Client: The target is the putative regulatory protein ATW55_06850 from Bacillota, possibly just one domain of it: MNDRLIDLGYGSYVASSRILAIVNPESAPIKRLIQDAREQMKLIDATFGKKTRAVIMADSGHVILAAIEPEAVTARATQDPDKDVHKAQEAGN

The starting nanobody, numbered sequentially along the chain, is: QVQLQESGGGLVQAGGSLRLSCAASGSTSGIEQMDWDRQAPGKQRELVATIYLDVFISYADSVKGRFTISRDNAKNTVYLQMNSLKPEDTAVYYCNAIEFLGGGEAYEYWGQGTQVTVSS

Consultant: All structures and binding effects here come from computer modelling, not measurement.

Client: Would Tyr59His in the binder's CDR2 make predicted binding worse or better?

Consultant: Worse. Tyr59 makes a backbone hydrogen bond with the target's Gly11 and rests against its Tyr13. The mutant has no reliable pose, so its contacts cannot tell us why. The starting sequence remains the working design.

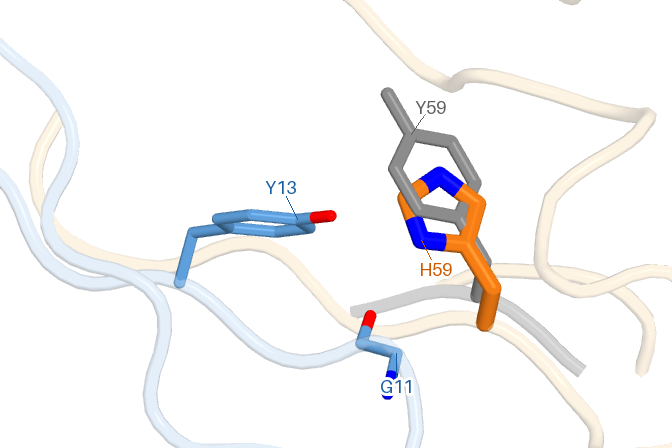
Tyr59His beside target Gly11 and Tyr13, with the old side chain gray, the new one orange and target residues blue. Only one of the repeated predictions is pictured each time, with dashes for its possible hydrogen bonds; the text follows the consensus of the predictions, so the two can differ.

Client: Compared with the working design, does Asp54Gly improve predicted binding?

Consultant: No, it declines sharply, and the binder's placement becomes uncertain. Asp54, in CDR2, only grazes the target's Ala15 and Arg18. Glycine may cost it a useful negative charge near that arginine, or make the loop too flexible.

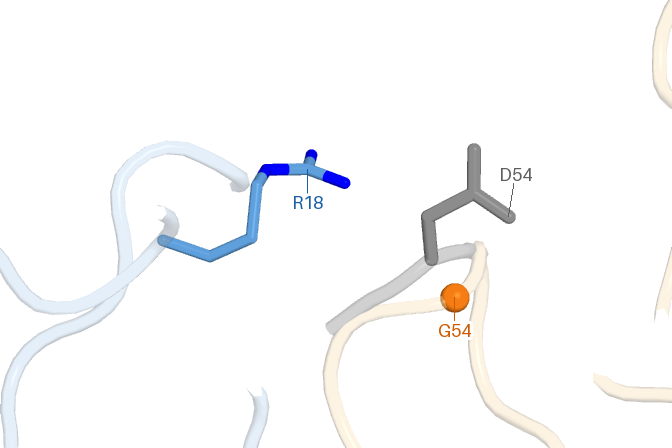
Asp54Gly beside target Arg18.

Client: Is the mutant with Phe56Leu and Ser58Ala predicted to bind worse than the working design?

Consultant: Yes, far worse, with no dependable pose. Phe56 packs against the target's Ser12, Ile44, Ala46 and Ile64, while Ser58 hydrogen-bonds to Ser12. Leucine may fill that largely hydrophobic patch less well, and alanine has no hydroxyl, but either edit could be responsible.

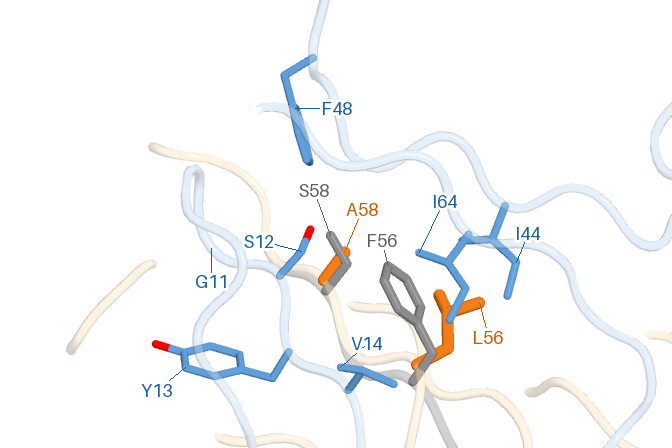
Phe56Leu and Ser58Ala laid onto the earlier pose, near target Ser12, Ile44, Phe48 and Ile64.

Client: Is the expected effect of Ala106Leu on affinity positive, negative or null?

Consultant: Essentially null. Ala106, in CDR3, just brushes the target's Met41, and leucine packs against it. The two nonpolar side chains suit each other, but the extra contact brings no clear gain, so the edit is not kept.

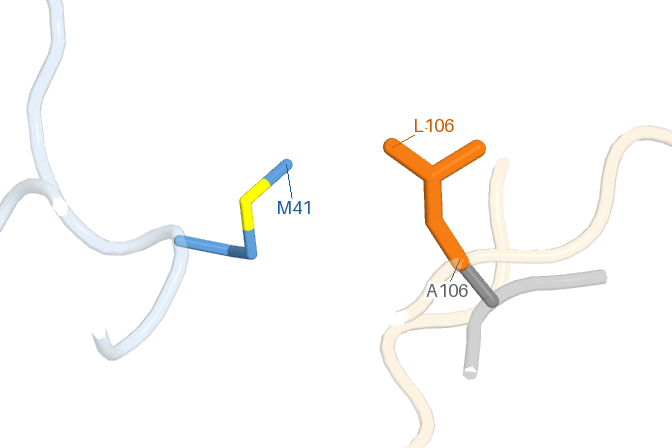
Ala106Leu beside target Met41.

Client: Would Leu53Ser with Val55Gln make modelled binding worse or better?

Consultant: Much worse, and the pose is no longer trustworthy. Leu53 lightly touches the target's Ser60 and His62. Val55 makes a backbone hydrogen bond with the target's Ala15 and leans on its Arg18. Making both CDR2 residues polar may weaken the packing around that bond, though their effects cannot be separated here.

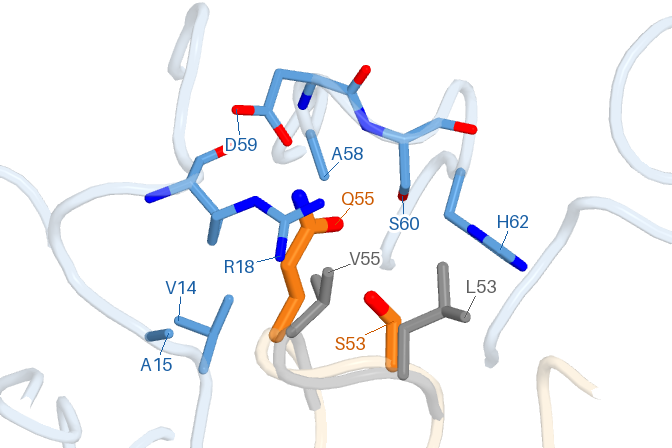
Leu53Ser and Val55Gln laid onto the earlier pose, near target Ala15, Arg18, Ser60 and His62.

Client: Against the working design, do Asp54Leu and Ser58Thr together improve predicted binding?

Consultant: No, it falls steeply, with no convincing pose. Leucine removes the charge near the target's Arg18, as glycine did. Threonine keeps a hydroxyl but adds a methyl group that might crowd the contact with the target's Ser12. Neither edit can be blamed alone.

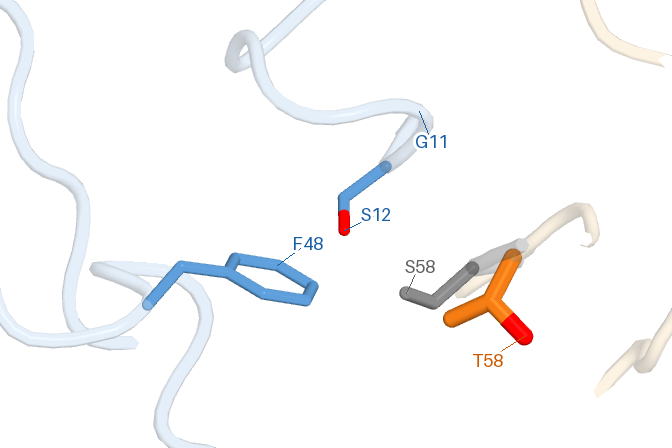
Ser58Thr beside target Gly11, Ser12 and Phe48.

Client: Is the mutant with Ile57Arg and Tyr59His expected to bind worse than the working design?

Consultant: No, better, and it becomes the working design. Arg57 keeps isoleucine's backbone hydrogen bond and packing with the target's Tyr13, and its longer side chain also reaches the target's Leu5. His59 retains tyrosine's contacts and adds a second hydrogen bond to the backbone of the target's Gly11. The binder's framework Lys64 now rests on Gly11 too.

Since Tyr59His alone fares worse, Arg57 seems to make the difference, perhaps by steadying the strand that carries both. There is no mutant with Arg57 alone, so the gain may need the pair.

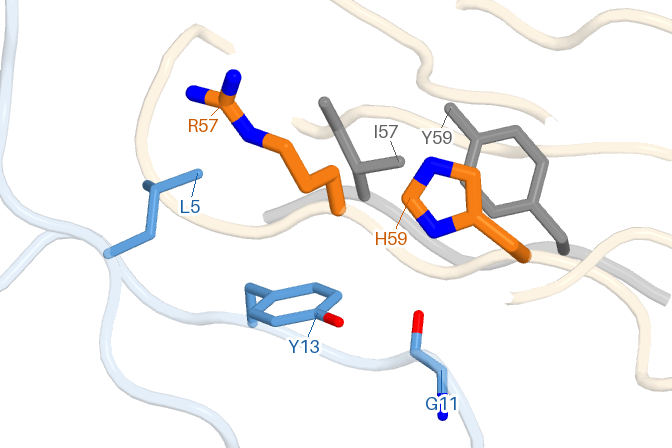
Ile57Arg and Tyr59His beside target Leu5, Gly11 and Tyr13.

Client: Is the predicted effect of Val55Ala with Phe56Val positive, negative or null?

Consultant: Strongly negative, leaving no reliable pose. In the working design, Val55 lies against the target's Arg18, and Phe56 contacts its Leu8 as well as Ser12, Ile44, Ala46 and Ile64. Both replacements are smaller, so the pair probably leaves the middle of the interface underfilled.

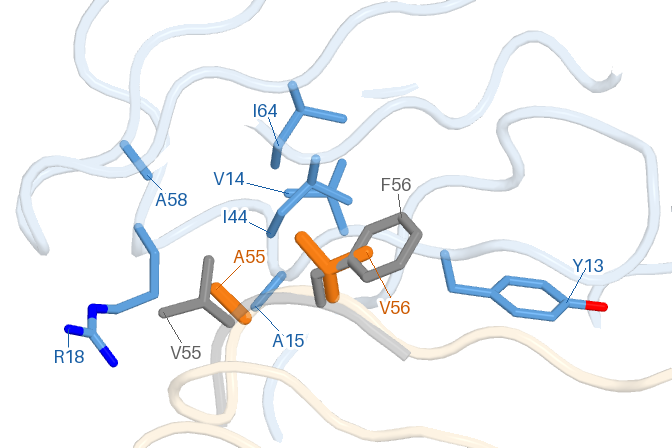
Val55Ala and Phe56Val laid onto the earlier pose, near target Ala15, Arg18, Ile44 and Ile64.

Client: Would Tyr107Leu make computed binding worse or better?

Consultant: Neither. This CDR3 position has no lasting contact with the target as tyrosine or leucine, which may be why the ring is dispensable. The working design is unchanged.

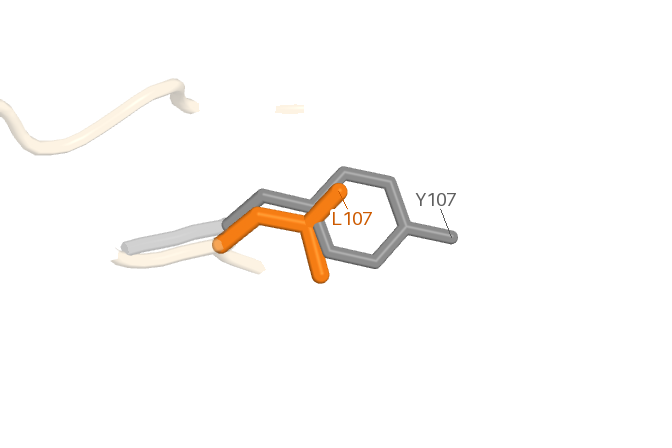
Tyr107Leu, with no target residue close enough to draw.

Client: Compared with the working design, does Glu32Tyr with His59Ser improve predicted binding?

Consultant: No, it drops a long way, and the pose is in doubt. Glu32, in CDR1, forms a salt bridge with the target's Lys42, which neutral tyrosine cannot do. Serine lacks the ring that His59 lays against the target's Tyr13 and may be too short for the extra bond to Gly11. Either loss could matter.

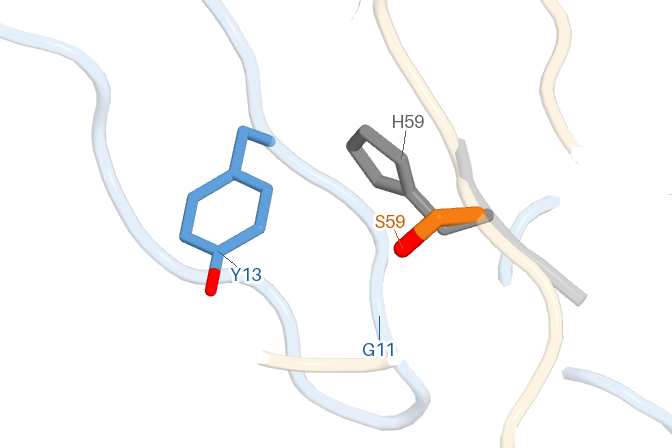
His59Ser beside target Gly11 and Tyr13.

Client: Is the Gln33Arg mutant predicted to bind worse than the working design?

Consultant: No, better, so Arg33 is carried forward. Neither glutamine nor arginine at this CDR1 position makes a steady contact with the target, so the contacts do not explain the gain. An indirect effect on the binder's loops is possible.

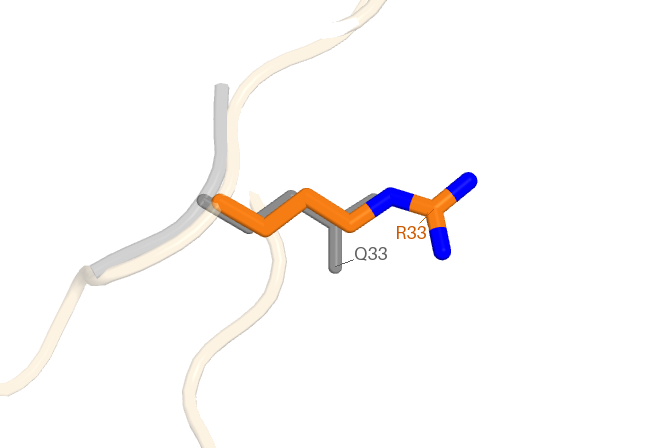
Gln33Arg, with no target residue near enough to show.

Client: Is the expected effect of Phe56Tyr on affinity positive, negative or null?

Consultant: About null. Tyrosine covers the same target residues, Leu8, Ser12, Ile44, Ala46 and Ile64, which suggests that the aromatic ring is what suits this patch. The binder's Ser58 loses its hydrogen bond to Ser12 with no clear net cost. Phe56 stays.

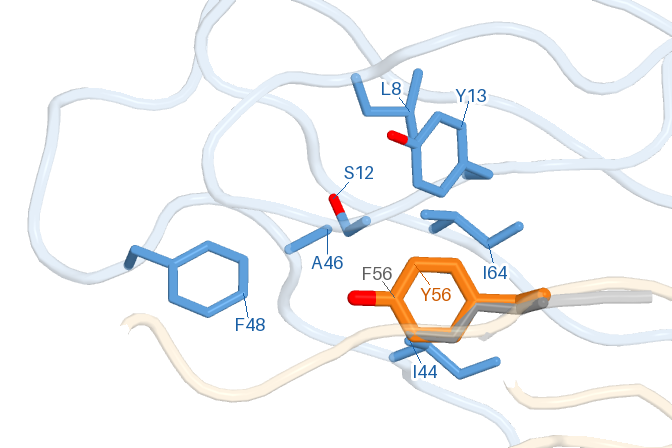
Phe56Tyr among target Leu8, Ser12, Ile44, Ala46 and Ile64.

Client: Would Tyr52Glu make predicted binding worse or better?

Consultant: Far worse. Both residues at this CDR2 position pack against the target's Ile44, but a carboxylate is a poor partner for a hydrophobic side chain. The binder's Glu32 also loses a hydrogen bond to the target's His62, and Arg57 stops packing on the target's Tyr13. The tyrosine may therefore help position the wider interface.

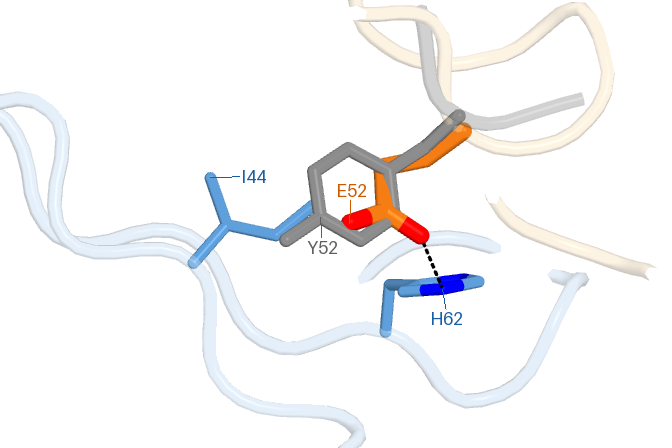
Tyr52Glu beside target Ile44 and His62.

Client: Against the working design, does Glu105Leu improve modelled binding?

Consultant: No, it is on a par. Glu105, in CDR3, has no persistent target contact, and leucine only skims the target's Met41, apparently too lightly to matter. The edit is not kept.

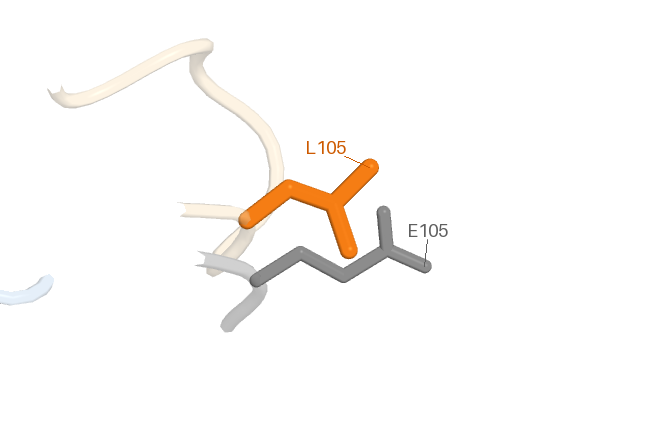
Glu105Leu, with no target residue close enough to draw.

Client: Is the Leu53Gln mutant expected to bind worse than the working design?

Consultant: Yes, worse. Leucine grazes the target's Ser60 and His62, whereas glutamine grazes its Arg18 and Ser60. Such faint contacts explain little. Along with the earlier pair containing Leu53Ser, the result hints that a nonpolar residue suits this part of the loop, so Leu53 stays.

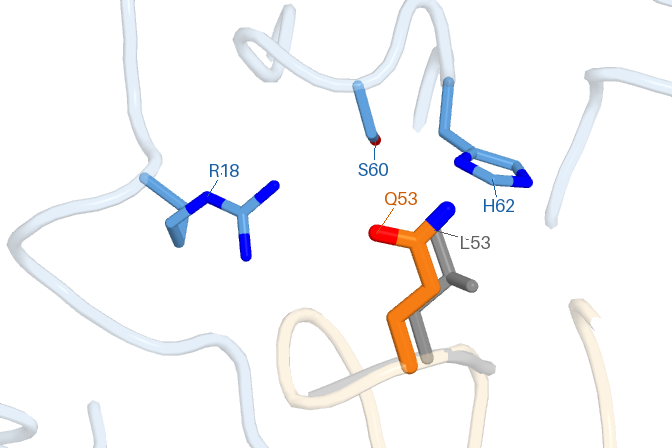
Leu53Gln beside target Arg18, Ser60 and His62.

Client: On the present working design, is the predicted effect of Ala106Leu positive, negative or null?

Consultant: Positive, and it is kept. Neither alanine nor leucine holds a steady target contact here, so the contacts leave the gain unexplained. The same edit makes no clear difference in the starting sequence, even while packing on the target's Met41, so its value seems to depend on the other edits.

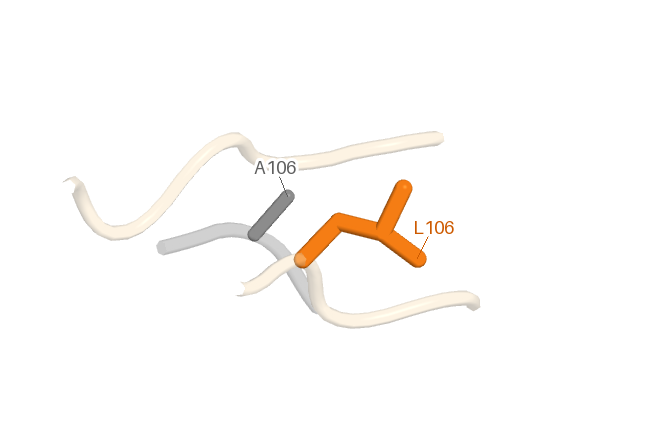
Ala106Leu, with no target residue near enough to show.

Client: Which design comes out best overall?

Consultant: The one carrying Gln33Arg, Ile57Arg, Tyr59His and Ala106Leu. It is predicted to bind far better than the start, with a confidently modelled interface. Its sequence is: QVQLQESGGGLVQAGGSLRLSCAASGSTSGIERMDWDRQAPGKQRELVATIYLDVFRSHADSVKGRFTISRDNAKNTVYLQMNSLKPEDTAVYYCNAIEFLGGGELYEYWGQGTQVTVSS

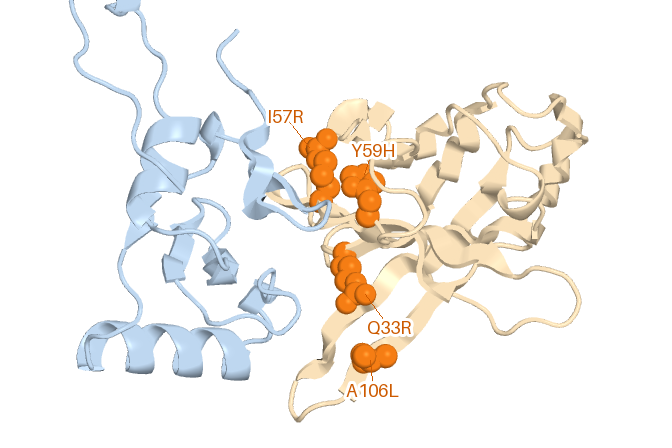
The final complex, with the target pale blue, the binder pale orange and side chains that differ from the start as orange spheres.

Client: What does this target want from a binder?

Consultant: The predictions favor an interface carried by CDR2, with the backbones of binder residues 55, 57 and 59 hydrogen-bonded to the target's Ala15, Tyr13 and Gly11. They favor an aromatic ring at binder position 56, phenylalanine or tyrosine, over the target's Leu8, Ile44, Ala46 and Ile64, with Tyr52 also against Ile44. Arg57 and His59 work as a pair around the target's Leu5, Gly11 and Tyr13, and Leu53 is preferred to glutamine.

Binder position 54 favors aspartate, which in the final model forms a salt bridge with the target's Arg18. Glu32, paired with the target's Lys42 and His62, looks worth keeping, as do the compact Val55 and small, polar Ser58, though these three change only in double mutants. Phe100 packs on the target's Met41 but is never varied. Arg33 and Leu106 help in the predictions without steady contacts, while binder positions 105 and 107 tolerate leucine.

The predictions argue against glutamate at binder position 52, glycine at 54, histidine at 59 without Arg57, and combinations that shrink the nonpolar side chains of CDR2 or make them polar.